# Side-chain substitutions in a minibinder against antibiotic biosynthesis monooxygenase

The target was antibiotic biosynthesis monooxygenase.

Target sequence: MPYGLQVRLKVKDYARWKSDFDREDTIAIRKAGGEKSYQIFRTIDDPNTLVLLCEWDSLDNLQKYAQSEELRELMQRAGVTDPGEAYVLEELDRGSV

Starting binder sequence: SEEEERLRRLKESLDSIRKYVRKVVREKGDRKFAERIIEALKELAEKGDGDSAALARYYVERLEKFLKENQ

Predicted starting complex, target first:
């Protein structure tokens, strides 16, 4: 069953953050851990507030990733100014209209 | 040049993941996770071309040797 990670965070600059998010080291770790996909939104009222929704196939690996010191170091490197709240989720349904 | 800077950034990224894989094996003993990381790097190398793909393949080879030597 798919699991999810929802994160609200603030960044200094989206392009800088996205460049780091797309680095080979971060992609390899997320892929090895089970991340299958992501969506990135920004709030309308504050373009530097991001909401990420990521799909993962392993709860254990997602929890380890979300709590890792390595992730915290990467967020600092990427220019995250406020890591905000994070929710570890189980997907109950998915659909299209 | 832009290409030299891109390769420098890629090398920094590959060095970072090499250190992380070594930590996963030596400190956590999680060889399966290390193998999955190396497989992800192989996929990256297969999709790239030129000097970037060659650099990624070099790191994959060395990491595979590391795993073999640290059984």
């Amino acid at each position: 069953m798919p699991y999810g990670l929802q994160v609200r965070l603030k960044v200094k600059d989206y392009a800088r953050w996205k460049s780091d998010f797309d680095r080979e080291d971060t992609i390899a770790i997320r892929k090895a851990g089970g991340e299958k996909s992501y969506q990135i939104f920004r709030t309308i009222d504050d373009p530097n507030t991001l909401v990420l929704l990521c799909e993962w196939d392993s709860l254990d690996n997602l929890q380890k990733y979300a709590q890792s010191e390595e992730l915290r170091e990467l967020m600092q490197r990427a220019g995250v100014t406020d890591p905000g709240e994070a929710y570890v989720l189980e997907e109950l349904d998915r659909g299209s209209v | 040049s832009e290409e030299e800077e891109r390769l420098r950034r890629l090398k920094e990224s590959l060095d970072s993941i090499r250190k992380y894989v070594r930590k996963v094996v030596r400190e956590k003993g999680d060889r399966k996770f290390a193998e999955r990381i190396i497989e992800a790097l192989k996929e990256l190398a297969e999709k790239g071309d030129g000097d970037s793909a060659a650099l990624a393949r070099y790191y994959v080879e060395r990491l595979e040797k590391f795993l073999k030597e640290n059984q």

All structures and binding effects were computed, not measured.

1. Here is what A40→L with E43→A did to the starting parent: it sharply lowered predicted affinity. On binder helix 2, A40 had rested against target A28 and K31, and E43 had formed a salt bridge with that lysine. The variant gave no reliable model of the complex, so added bulk and lost charge pairing both remained possible causes.

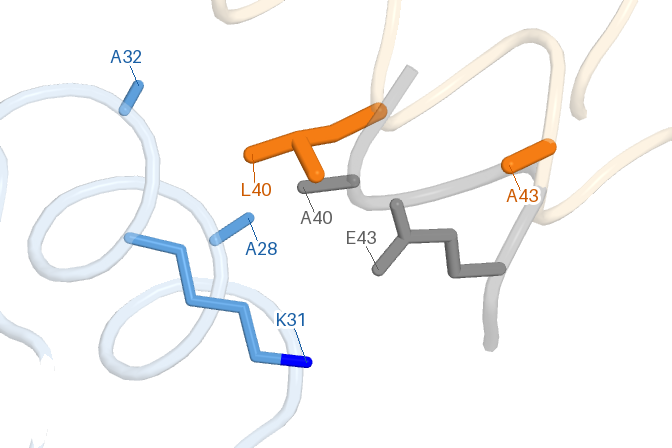
A40→L and E43→A, with old side chains in gray, new ones in orange, and target A28, K31 and A32 in blue. Only one of the repeated predictions is pictured each time, with dashes for its possible hydrogen bonds; the discussion ignores those that don't recur across predictions.

2. For F33→K, on helix 2, the predicted consequence was that binding held about steady. The ring had covered target A32 and G33, whereas the lysine paired with target E70, which lost its salt bridge to binder K23. Gains and losses apparently balanced, and the parent was kept.

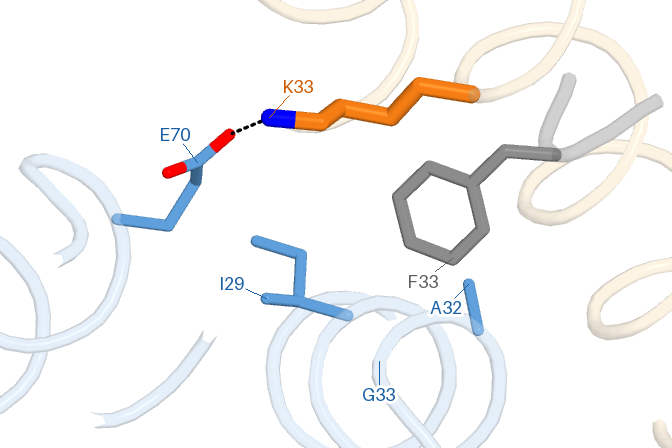
F33→K with target I29, A32, G33 and E70.

3. For this binder, A40→E with L44→Y was predicted to be roughly binding-neutral. The glutamate added a salt bridge to target K31 and contact with target A32, while the tyrosine, a turn further along, met target E24 as leucine had. Binder S13 lost its hydrogen bonds to target E24 and D25, perhaps offsetting the gains. Neither substitution was retained.

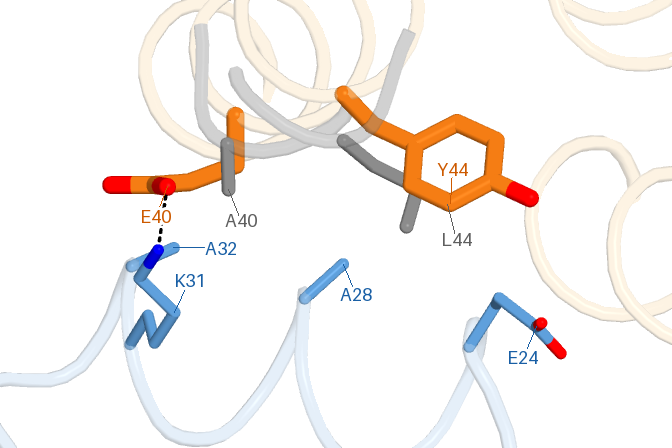
A40→E and L44→Y with target E24, A28, K31 and A32.

4. After L41→K, the computed affinity for the target was lower. This helix 2 leucine had touched target A28, and a charged group may be poorly tolerated beside that methyl side chain. The variant could not be placed reliably enough to check this, and leucine stayed.

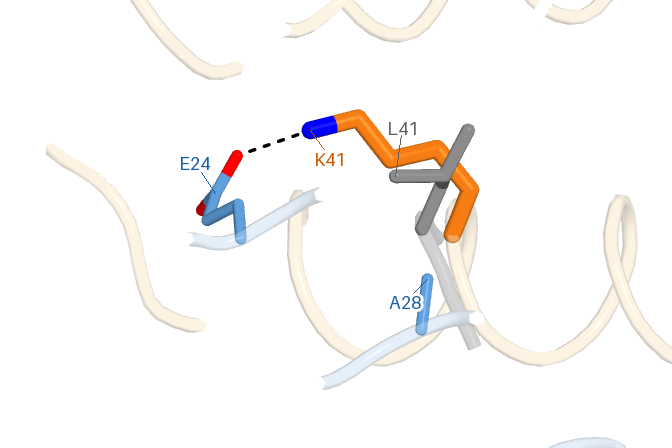
L41→K with target E24 and A28.

5. When R36→P was introduced, the predicted verdict for binding was severe impairment. The arginine had lain against target A32 and hydrogen-bonded to its backbone. Proline cannot donate such a bond and may also have distorted helix 2, although no dependable complex emerged to show it. The parent stood.

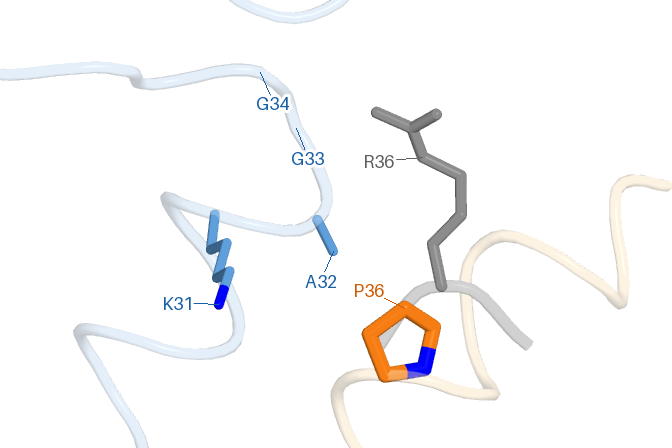
R36→P with target K31, A32, G33 and G34.

6. Benchmarked against the parent, the variant with I17→V, Y20→F and I37→V ranked about equally for predicted binding. On helix 1, V17 kept contact with target D25 but lost target I29, while F20 still met target I29 and E70. On helix 2, V37 still reached target A32. The trimmed groups seemed to contribute little together, and the parent was kept.

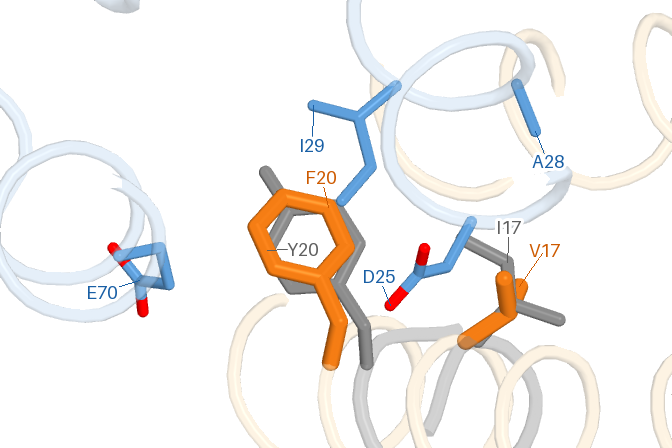
Y20→F and I17→V with target D25, A28, I29 and E70.

7. Here is what A40→W did to the binder: it greatly lowered predicted affinity. The indole may have been too large for the site alanine occupied beside target A28 and K31, but the bound arrangement was too uncertain to tell. The substitution was dropped.

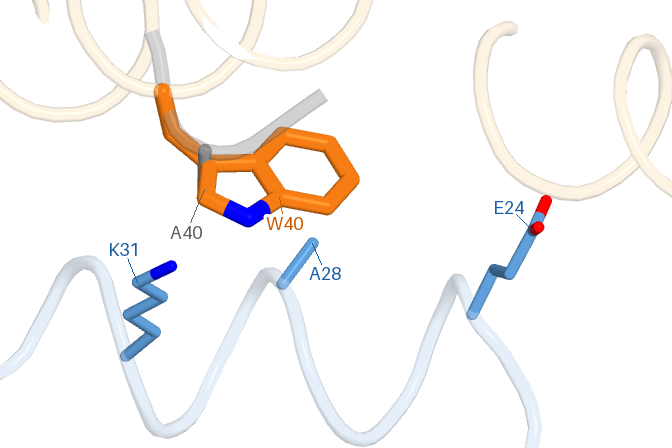
A40→W with target E24, A28 and K31.

8. For A40→Y, the predicted consequence was that binding improved greatly. Tyrosine kept alanine's contacts with target A28 and K31, extended to target I27 and hydrogen-bonded to target E24. Elsewhere, binder I17 gained contact with target A28, while binder S13 lost its hydrogen bonds to target E24 and D25. Given the tryptophan result, the benefit probably came from a flat ring of suitable size with a polar tip, and not from bulk alone. This variant became the parent.

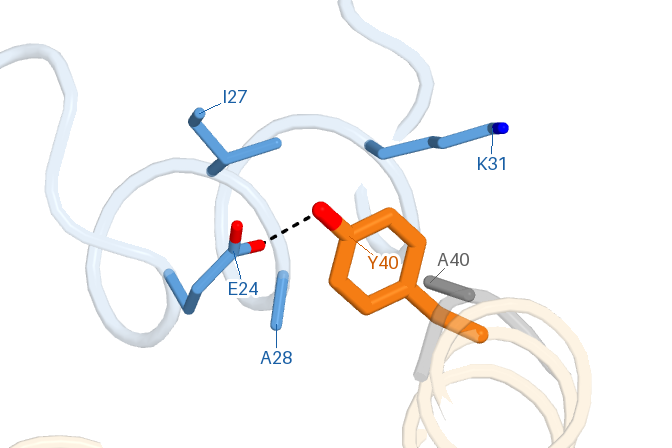
A40→Y with target E24, I27, A28 and K31.

9. For this binder, I37→M with L44→I was predicted to help binding. Where I37 had touched only target A32, the longer, flexible methionine spread across target A28, I29 and A32. Position 44 stayed against target E24, which gained packing from binder Y40 and lost it from binder L10. Fuller coverage of the nonpolar patch was a plausible cause, though neither substitution was tested alone. Both were carried forward.

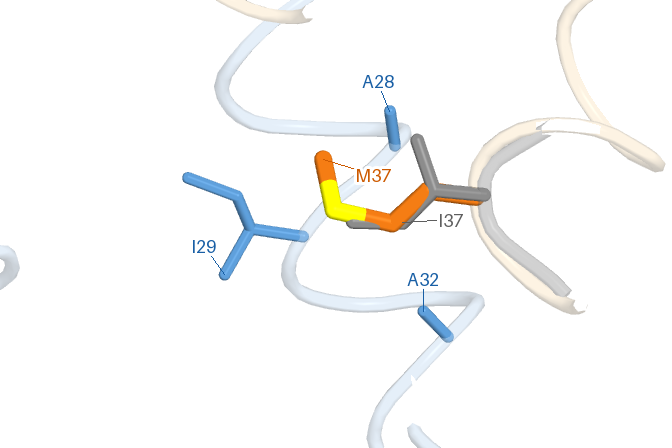
I37→M with target A28, I29 and A32.

10. After E12→D, S16→N and Y20→L, all on helix 1, the modelled affinity was higher. The shorter D12 only grazed target R23, with which E12 had formed a salt bridge. N16 preserved the hydrogen bond to target D25, and L20 the packing on target I29 and E70. Elsewhere, binder L10 regained target E24 and binder R36 paired with target D57, while binder K23 lost its bridge to target E70. These mixed changes did not clearly explain the gain. The variant became the parent.

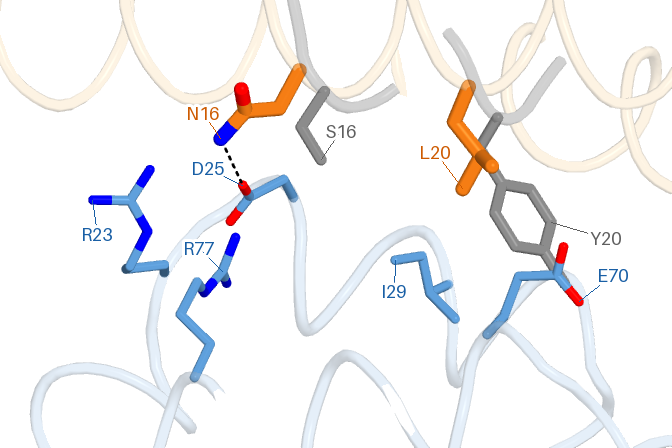
S16→N and Y20→L with target R23, D25, I29, E70 and R77.

11. When F33→W and Y40→F were introduced, the predicted verdict for binding was severe impairment. W33 kept target A32 but lost target I29 and G33, both touched by F33 in this parent. F40, lacking the hydroxyl, lost the hydrogen bond to target E24, along with contact with target K31. Either substitution could have been responsible, and neither was kept.

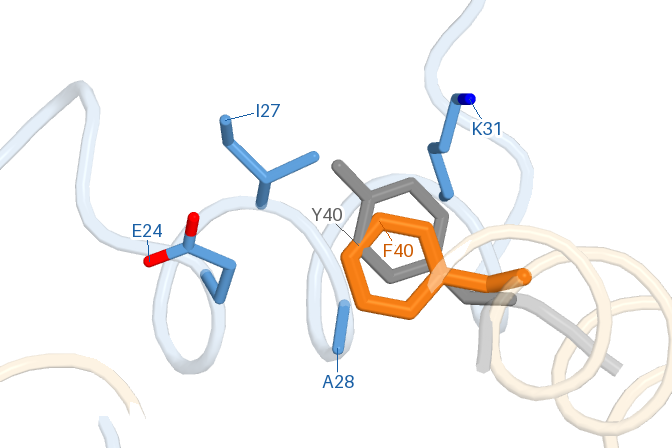
Y40→F with target E24, I27, A28 and K31.

12. Benchmarked against the parent, the variant with D12→A, I17→L and F33→E ranked far lower for predicted binding. D12 had contributed little contact, but I17 had met target D25 and A28, and F33 had covered target I29, A32 and G33. A carboxylate would be expected to suit that last, nonpolar patch poorly, but with combined substitutions and no trustworthy complex, the cause stayed open. The parent remained.

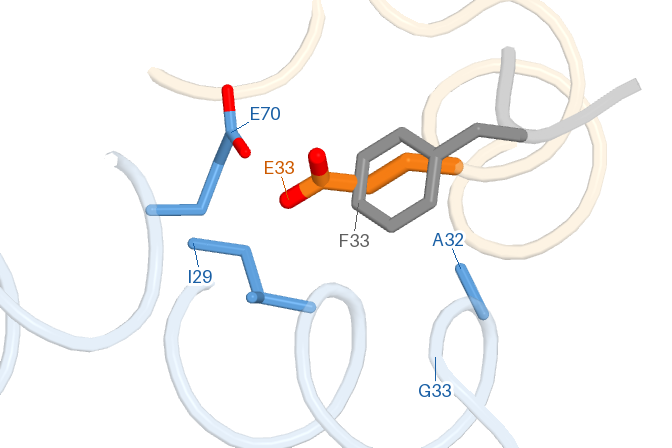
F33→E, in the variant laid onto the parent's pose, with target I29, A32, G33 and E70.

13. Here is what N16→S, M37→I and Y40→A did together: they sharply lowered predicted affinity. Serine kept the hydrogen bond to target D25, but I37 reached only target A32, and A40 lost target E24 and I27. Restoring these starting residues thus thinned the contacts of helix 2, which probably accounted for much of the decline. The variant was discarded.

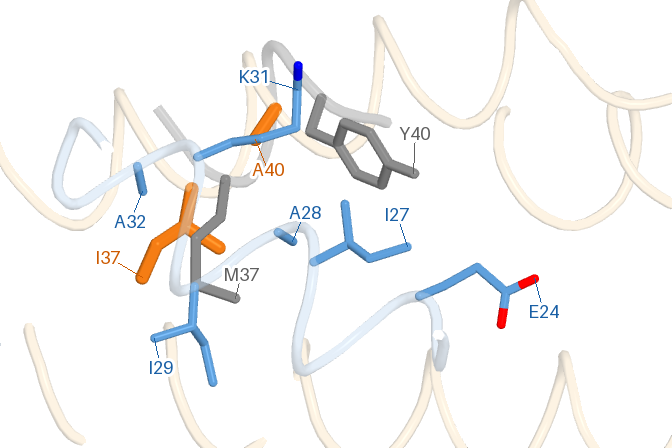
Y40→A and M37→I with target E24, I27, A28, I29, K31 and A32.

14. For F33→T, the predicted consequence was that binding worsened greatly, so F33 stayed. The small threonine scarcely reached target A32 and lost target I29 and G33, while binder R36 lost its bridge to target D57. Lysine had been tolerated here in the starting design, perhaps because it offered a compensating salt bridge and the ring then covered less of the target.

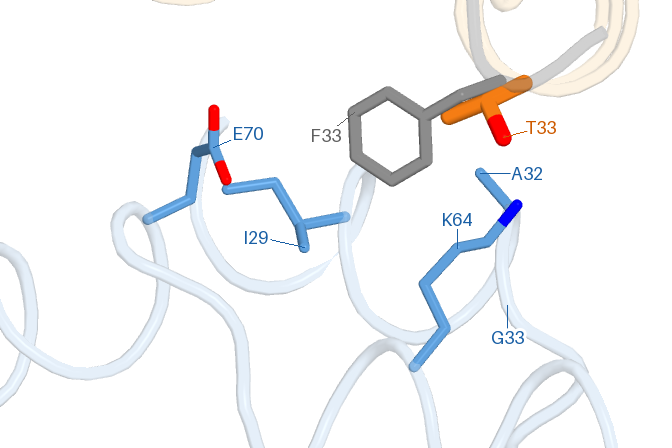
F33→T with target I29, A32, G33, K64 and E70.

15. For this binder, Y40→A alone was predicted to hinder binding. Alanine still touched target A28 and K31, but lost target I27 and both the packing and the hydrogen bond at target E24. The decline was smaller than in variant 13, suggesting that M37, N16 or both also contributed to the binder. Tyrosine was retained.

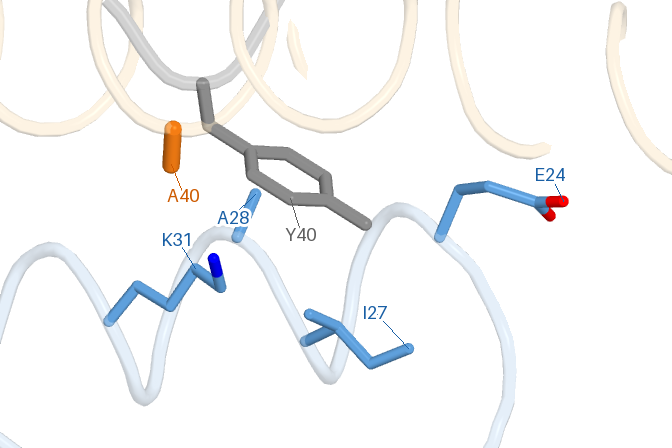
Y40→A with target E24, I27, A28 and K31.

16. After R9→D, on helix 1, the computed affinity was lower. The arginine had made no persistent target contact, and the aspartate merely brushed target R23, so contacts did not explain the result. Longer-range repulsion from target E24 and D25, or aspartate's weaker preference for helices, may have contributed. The parent stood.

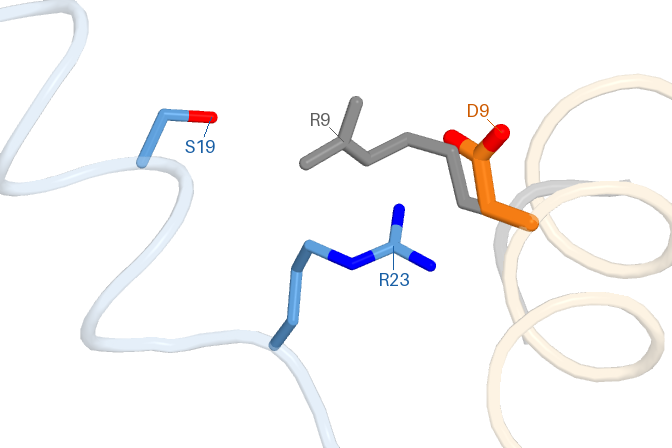
R9→D with target S19 and R23.

17. When R36→F was introduced, the predicted verdict for binding was impairment. The ring lay against target K31 and A32, but could replace neither the hydrogen bond to the target A32 backbone nor the salt bridge with target D57. Binder loop residue D30 also lost its pairing with target K64. As with proline, the loss of arginine's polar contacts appeared costly, and R36 was kept.

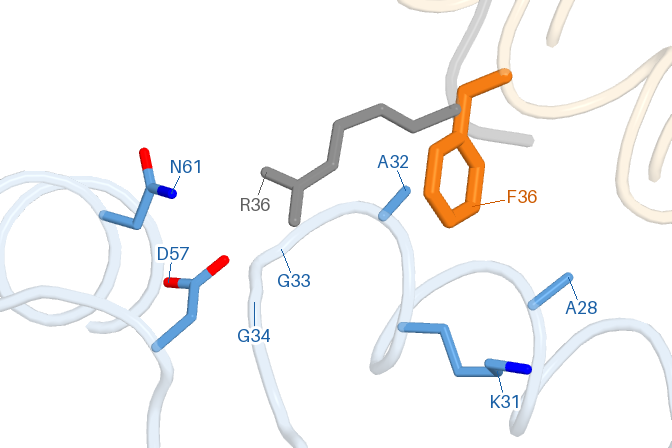
R36→F with target residues including K31, A32, G33 and D57.

The best design overall was variant 10, which carried E12→D, S16→N, Y20→L, I37→M, A40→Y and L44→I. It ranked far above the start for predicted binding, and its interface was modelled with confidence.

Final binder sequence: SEEEERLRRLKDSLDNIRKLVRKVVREKGDRKFAERMIEYLKEIAEKGDGDSAALARYYVERLEKFLKENQ

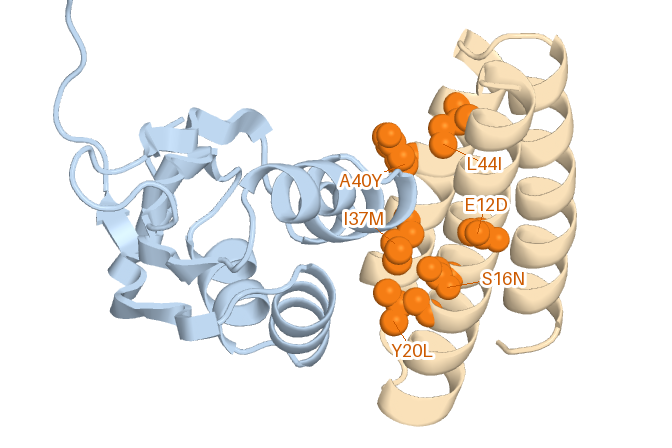
The final complex, with the target in pale blue, the binder in pale orange and side chains that differ from the start as orange spheres.

The predictions favored a binder that covered the target's nonpolar helical patch of I27, A28, I29, A32 and G33 and made polar contacts around its rim. On binder helix 2, the best-supported choices were tyrosine at 40, to pack and hydrogen-bond to target E24; phenylalanine at 33, to cover the end of the patch; and arginine at 36, to engage the target's A32 backbone and D57. Methionine at 37 and leucine at 41 suited the same face. On helix 1, where the evidence came from combined substitutions, the models favored a hydrogen-bonding side chain at 16 and nonpolar ones at 17 and 20. At the edges, binder K23 and K28 paired with the target's E69, E70 and E73 cluster, and binder D30 and E43 with target K64 and K31, respectively. The predictions argued against giving the binder tryptophan or alanine at 40, threonine at 33, proline or phenylalanine at 36, lysine at 41 or aspartate at 9.